# Side-chain replacements in a minibinder for a UPF0175 family protein

The target is a bacterial UPF0175 family protein, or possibly one domain of it. Its binding site combines an N-terminal strand with a largely hydrophobic helical surface.

Target sequence: MQITMDIPEYFGLDKTKPEIVSTLKLYAALALFQAGKLSAGAATELAGVDRYTFMAECKKHDIPTINYTPEDLEAELADFRLAC

Starting binder, 83 residues: GRRVRRRVRAEDENGNFVEVEYEFEIEAEPEPPPEEIGTITEPIPSLSLALAFARALLIDILEAARRRGIRIRRIRQRIRIHQ

Modelled complex:
């Protein structure tokens, strides 16, 4: 299924169409995650970013990350350290 | 005032849809631009995402209007759902 959005050229002069799409997907994902209507994984997939980046955006916008314990966070950071 | 309409519409292959339309009443600008409406179409997994995208678009438009000194006097929202 598809979504069609009317974007005025005047408001989007500083952005390409892919950049506008990416921004709207991120904002929609953040809003749905905050409302409890998407899991963190589904919201990350909608936003088109990795999980770490999505959590950073949640913190930037003061959206609490639901269902993370300190142990869960440490496990993810350990994986990140191994990849470096 | 000038009236501007912007639409977000999600539609599946069976003709079911969710549509949100905003109507902005704008006070006169010092330099009214000629507006060409760009349309972006993207695949989505659910019709209910139309509401989230509509809110995201509204926020982006309001922020852009504030930066450009465009004064919006009234916003009307219309939601249409067909299943």
């Amino acid at each position: 299924m598809q979504i069609t959005m009317d974007i005025p050229e005047y408001f989007g002069l500083d952005k390409t169409k892919p950049e506008i799409v990416s921004t709207l997907k991120l904002y929609a994902a953040l809003a749905l995650f905050q409302a409890g209507k998407l899991s963190a994984g589904a919201a990350t997939e909608l936003a088109g970013v990795d999980r770490y980046t999505f959590m950073a955006e949640c913190k930037k916008h003061d959206i609490p990350t639901i269902n993370y314990t300190p142990e869960d966070l440490e496990a993810e950071l350990a994986d990140f350290r191994l990849a470096c | 005032g000038r009236r501007v309409r912007r639409r977000v519409r999600a539609e599946d292959e069976n003709g079911n849809f969710v549509e949100v339309e905003y109507e902005f009443e704008i006070e006169a600008e010092p330099e009214p631009p000629p507006e060409e409406i760009g349309t972006i179409t993207e695949p989505i997994p659910s019709l209910s995402l139309a509401l989230a995208f509509a809110r995201a678009l509204l926020i982006d438009i309001l922020e852009a209007a504030r930066r450009r000194g465009i004064r919006i006097r009234r916003i009307r929202q219309r939601i249409r759902i067909h299943q």

The binder's first and third strands pair with the target's strand, M1 to P8, while its helix lies against target L24, Y27 and A28. All structures and outcomes here come from computer predictions of the interface, and none has been measured. Each step is compared with the parent sequence, the best design up to that point.

## Step 1: D60V

D60, in the binder's helix, only grazes target K15. With D60V, predicted binding is greatly improved, and the variant becomes the parent sequence. Valine nestles against target L13, L24 and Y27, a nonpolar patch where burying aspartate's charge would probably be costly.

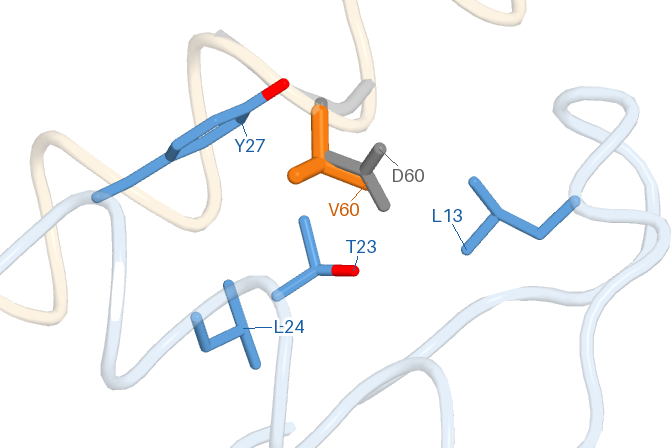
D60V near target L13, L24 and Y27, with the old binder overlaid on the new pose, the old side chain gray, the new one orange and target residues blue. These views use one predicted model apiece and draw its polar contacts as dashes; some don't hold up in repeat predictions, and the text doesn't count them.

## Step 2: E36G, G38L and L49Y

Binder loop residue E36 brushes target E9, third-strand G38 makes a backbone hydrogen bond to target I7, and helical L49 just reaches target L32 and L46. The variant is expected to be a stronger binder and is carried forward.

G36 now bonds to target E9 through the backbone, binder L38 adds contact with target K17, and Y49 covers the target's L32, L38 and L46. Longer strand pairing and fuller packing may both help, but their contributions cannot be separated.

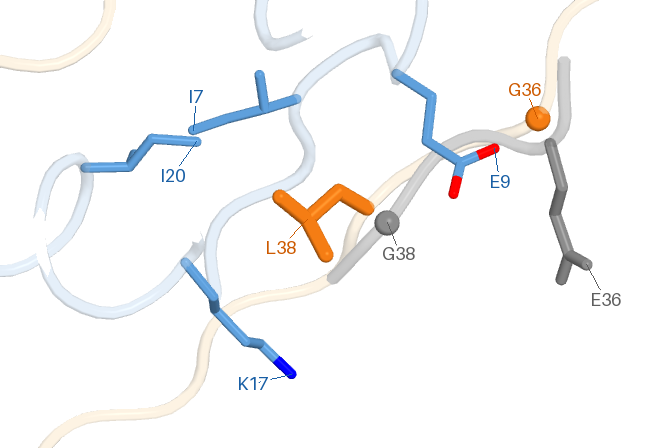
G38L and E36G beside target I7, E9, K17 and I20.

## Step 3: L51D and F53I

In the binder's helix, L51 touches target I66, and F53 sits among target I3, M5, K25 and A28. Predicted binding is reduced, so the parent sequence stays. D51 finds no steady partner, and I53 reaches only I3. Either loss of hydrophobic contact could be responsible.

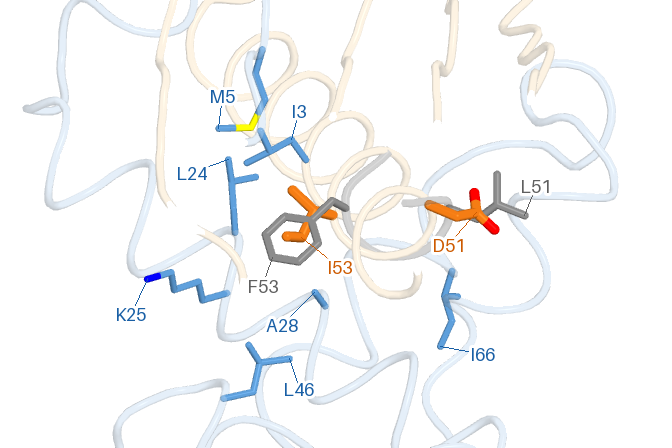
F53I and L51D with target I3, M5, K25, A28 and I66.

## Step 4: R55F

R55, on the binder's helix, forms a salt bridge with target E76. By the model, R55F is less likely to bind, and it is dropped. The ring touches target A31, which apparently does not repay the lost charge pair.

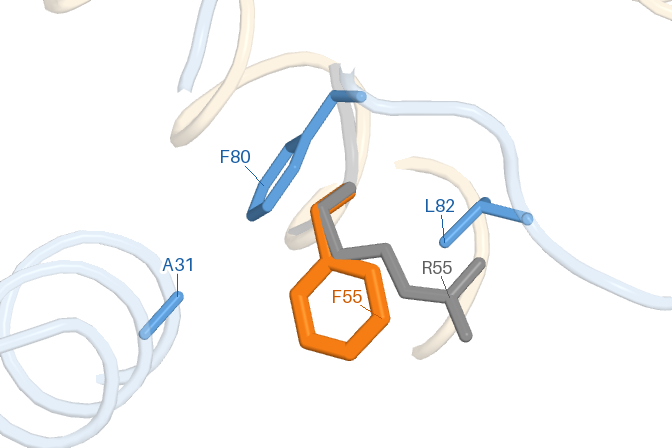
R55F near target A31, F80 and L82, with the old binder overlaid on the new pose.

## Step 5: V8N and Y22V

Binder V8, in the first strand, rests against target I3 and M5, while second-strand Y22 has no steady target contact. A weaker binder is expected, and neither replacement is kept. The pose shifts, and neither new residue holds a target contact. Polar asparagine probably suits the I3 and M5 surface poorly, though Y22V could also affect the binder's fold.

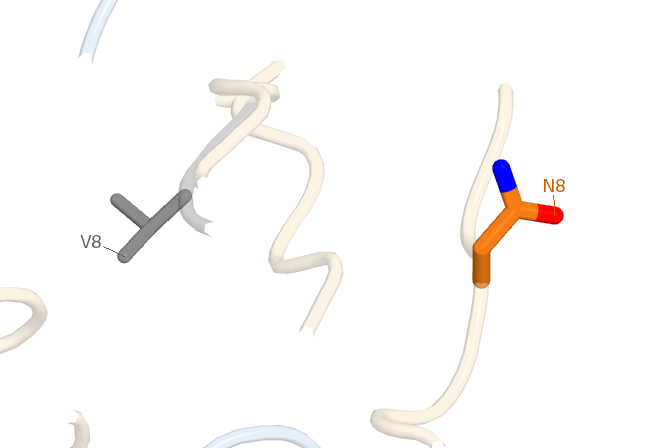
V8N, with the old binder overlaid on the new pose and no target residue close enough to draw.

## Step 6: I37V, I40V and R76Q

In the binder's third strand, I37 touches target D6, and I40 meets target M5, I7, I20 and V21. Fourth-strand R76 has no stable target partner. Predicted binding is essentially unchanged, and the parent sequence stands. V37 still touches D6, and Q76 stays uninvolved. V40 retains I7, V21 and its backbone bond to M5, which may be enough.

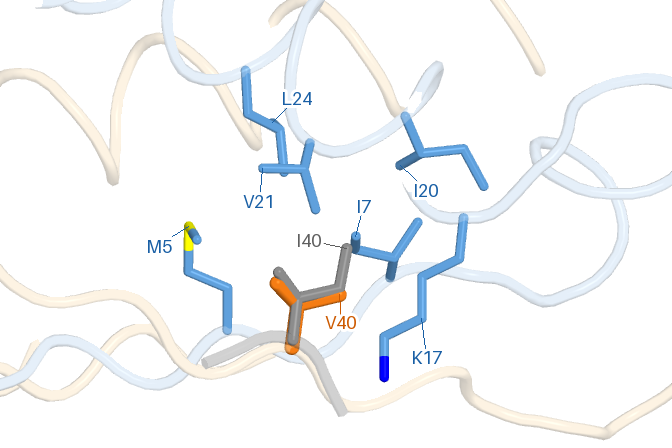
I40V among target M5, I7, I20 and V21.

## Step 7: D12Y and I44V

Both binder strand residues touch target M1, and I44 also reaches target I3. The pair reduces predicted binding and is set aside. V44 preserves its contacts, but Y12 and binder L47 both lose M1. A looser hold on the target's N-terminus is a plausible cause, although neither replacement is tested alone.

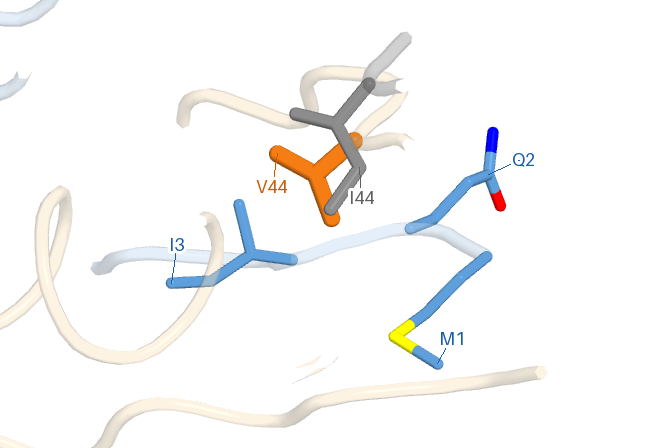
I44V beside target M1, Q2 and I3.

## Step 8: I44M and V60L

Binder I44 bonds to the backbone of target M1, while V60 fits against target T23, L24 and Y27. This variant is expected to be a weaker binder and is not retained. The pose moves: M44 touches target M1 and I3 without the backbone bond, and L60 keeps only L24. Leucine may be too bulky here, though methionine could contribute.

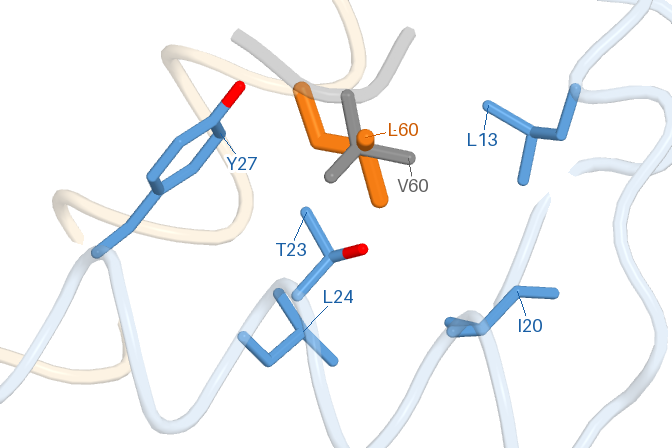
V60L near target T23, L24 and Y27.

## Step 9: Q77F

Q77, in the binder's fourth strand, lies against target L73. Q77F leaves predicted binding about the same and is not adopted. The ring meets target E74 instead, seemingly an even trade outside the main site.

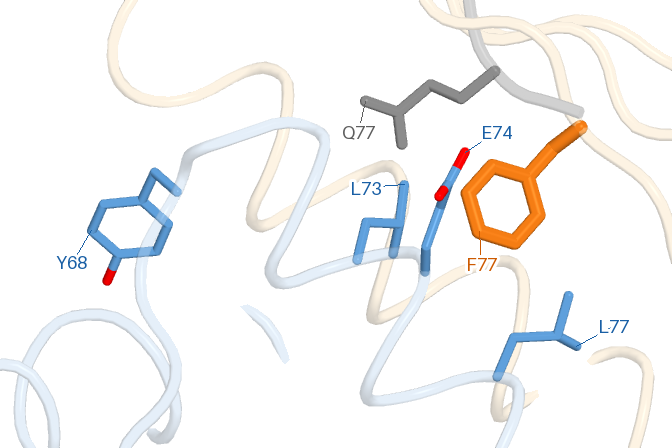
Q77F with target Y68, L73, E74 and L77.

## Step 10: R6A and I37T

Binder R6 and I37, on the first and third strands, both contact target D6, and R6 also touches target P8. Predicted binding is improved, giving a new parent sequence.

A6 keeps P8, T37 keeps D6, and binder V4 gains target P8, Y10 and F11. Removing the long arginine may let the first strand settle closer, while threonine may better suit the polar D6.

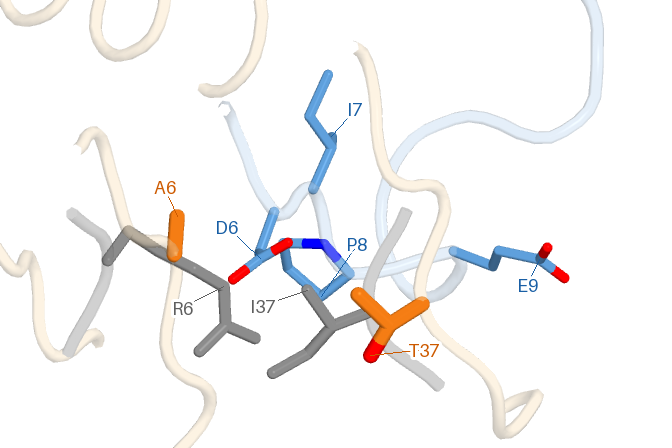
I37T and R6A around target D6, I7, P8 and E9.

## Step 11: L47I and S48R

Early in the binder's helix, L47 touches target M1, and S48 has no lasting target contact. The variant is about as likely to bind, by the model, so the parent sequence remains. I47 still meets M1, and R48 only skims target C84, consistent with little effect.

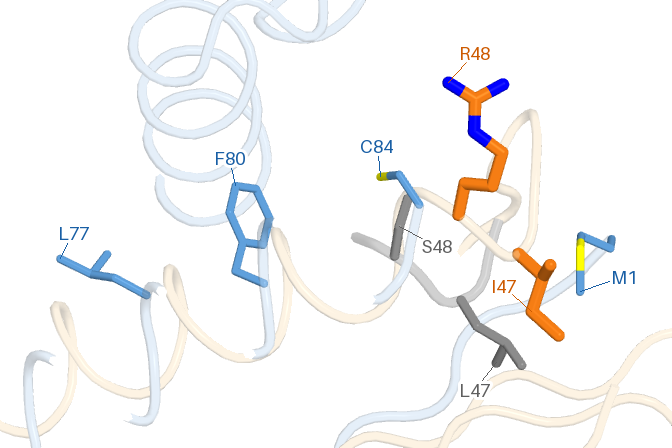
L47I and S48R with target M1, F80 and C84.

## Step 12: A56W

A56, in the binder's helix, faces target L24, Y27 and A28. Predicted binding is sharply reduced, and A56W is discarded. Tryptophan touches target Y27 and I66, while binder I59 loses Y27 and binder V60 loses L24. The large ring probably cannot fit alanine's space and disrupts the packing around it.

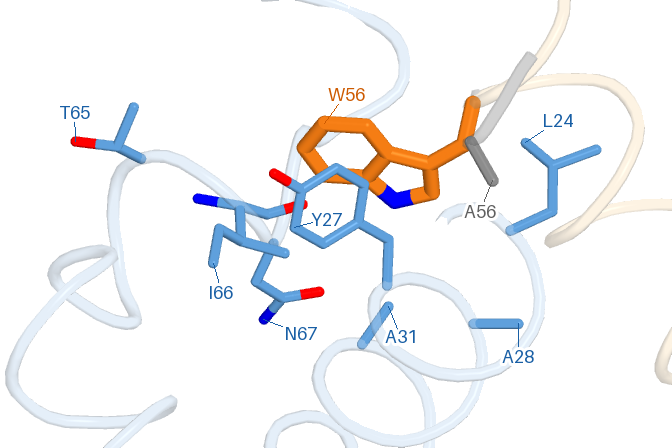
A56W among target L24, Y27, A28 and I66.

## Step 13: E29I and E63K

Binder loop residue E29 hydrogen-bonds to target Y10, as helical E63 does to target Y27. There is no clear change in predicted binding, and the parent sequence is retained. I29 hardly reaches Y10, but K63 still bonds to Y27, suggesting that neither negative charge is essential.

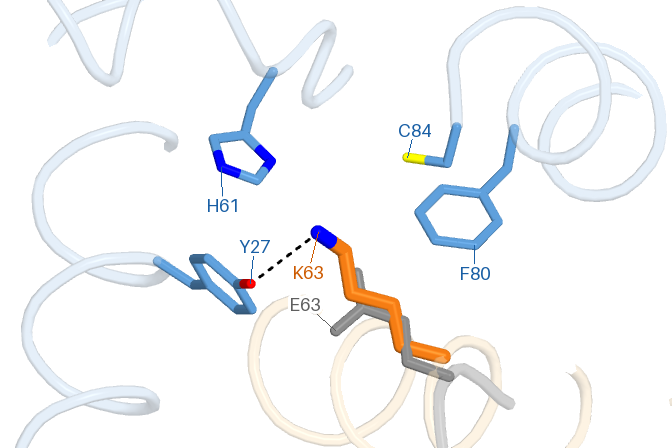
E63K near target Y27 and H61.

## Step 14: R5I and E42V

Binder R5, in the first strand, grazes target P8. Third-strand E42 touches target V21 and forms a salt bridge with target K25. Predicted binding holds level, and the pair is not carried forward. I5 stays marginal, while V42 keeps the backbone bond to target I3 and contacts target M5, V21 and K25. Added hydrophobic packing may offset the lost salt bridge.

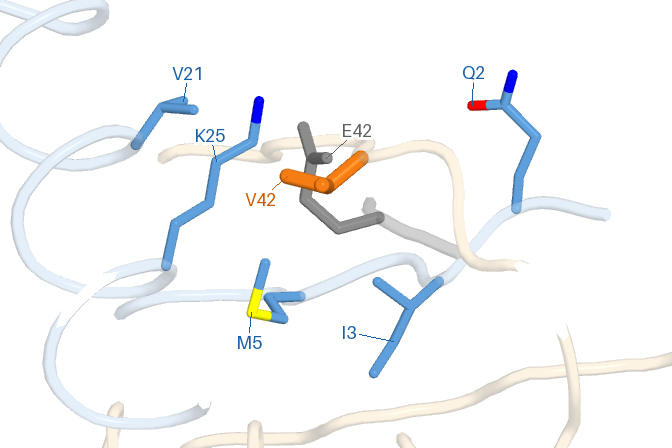
E42V beside target I3, M5, V21 and K25.

## Step 15: L38I and I44M

Binder L38 and I44 form backbone bonds to target I7 and M1, respectively. The variant is expected to bind similarly, leaving the parent sequence in place. Both bonds survive, and I38 touches target E9 and K17. Methionine's tolerance here points toward V60L as the likelier problem in step 8, although the backgrounds differ.

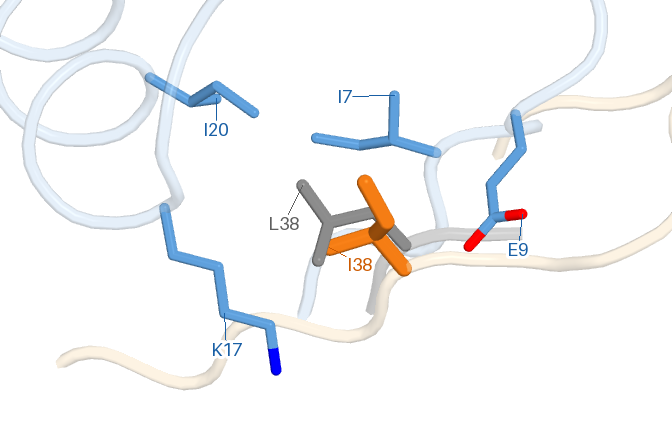
L38I with target I7, E9 and K17.

## Step 16: S48I, A50V and I70L

In the binder's helix, S48 lacks a steady partner and A50 brushes target I3. Loop residue I70 lies against target Y10 and F11. Predicted binding is effectively unchanged, and none of the replacements is kept. I48 reaches target K37, V50 meets I3 more fully, and L70 retains both aromatics. Binder L62 and E63 lose packing, perhaps cancelling the gains.

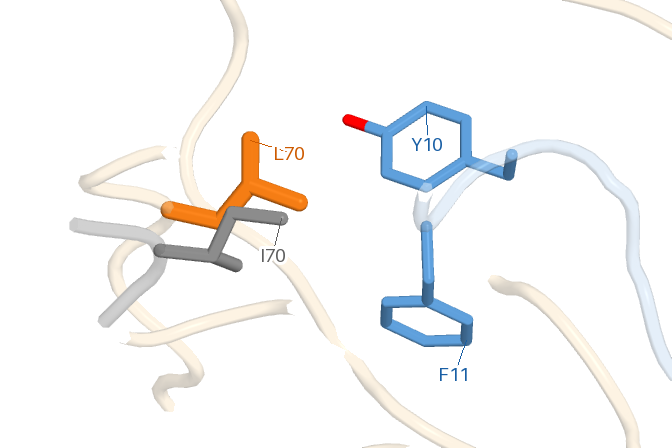
I70L beside target Y10 and F11.

## Step 17: A6R, D12M and I40Y

On the binder's strands, A6 touches target P8, D12 touches target M1, and I40 sits among target M5, I7, K17, I20 and V21. The model makes this variant less likely to bind, so it is dropped.

R6 trades P8 for target D6, M12 keeps M1, and Y40 loses I20. Binder V4 also loses target P8 and F11, which fits the reading of step 10, though tyrosine's bulk may matter too.

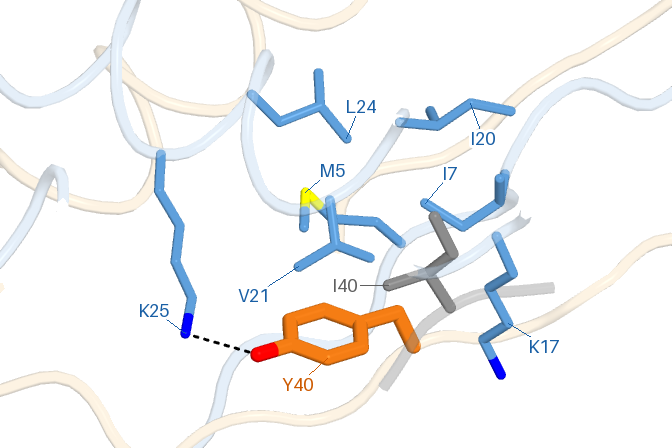
I40Y among target M5, I7, K17, I20 and V21.

## The best design and what the target wants

The best design is the parent sequence from step 10, carrying R6A, E36G, I37T, G38L, L49Y and D60V. It is expected to be a much stronger binder than the start, and its interface is predicted with confidence.

Final sequence: GRRVRARVRAEDENGNFVEVEYEFEIEAEPEPPPEGTLTITEPIPSLSYALAFARALLIVILEAARRRGIRIRRIRQRIRIHQ

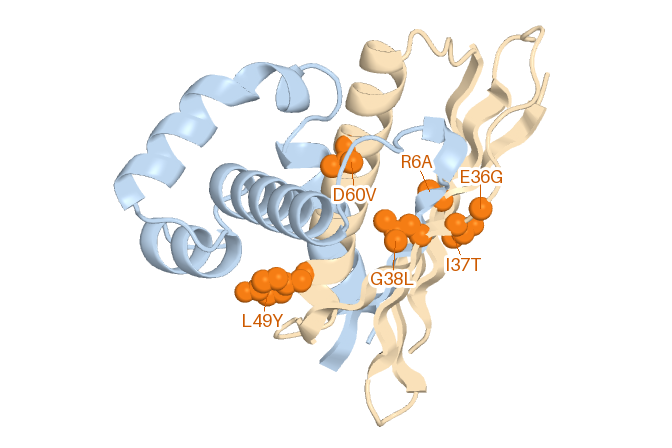
The final complex, with the target pale blue, the binder pale orange and side chains that differ from the start as orange spheres.

The predictions favor a binder that pairs with both edges of the target's N-terminal strand and covers its side chains with nonpolar residues, such as binder V8, I40 and I44. Alanine at binder position 6, glycine at 36, threonine at 37 and leucine or isoleucine at 38 also fare well, though only combinations support them.

On the binder's helix, the clearest predicted preferences are valine at 60 and a small residue at 56, both facing target L24 and Y27. The favored design also has aromatics at 49 and 53 against hydrophobic target surface, and arginine rather than phenylalanine at 55.

The predictions argue against aspartate at 60 and bulk at 56 and, less certainly, against a polar residue at 8, aspartate at 51, a smaller residue at 53 or larger ones at 12, 40 and 60. Extra peripheral contacts from positions 48 and 77 offer little predicted benefit.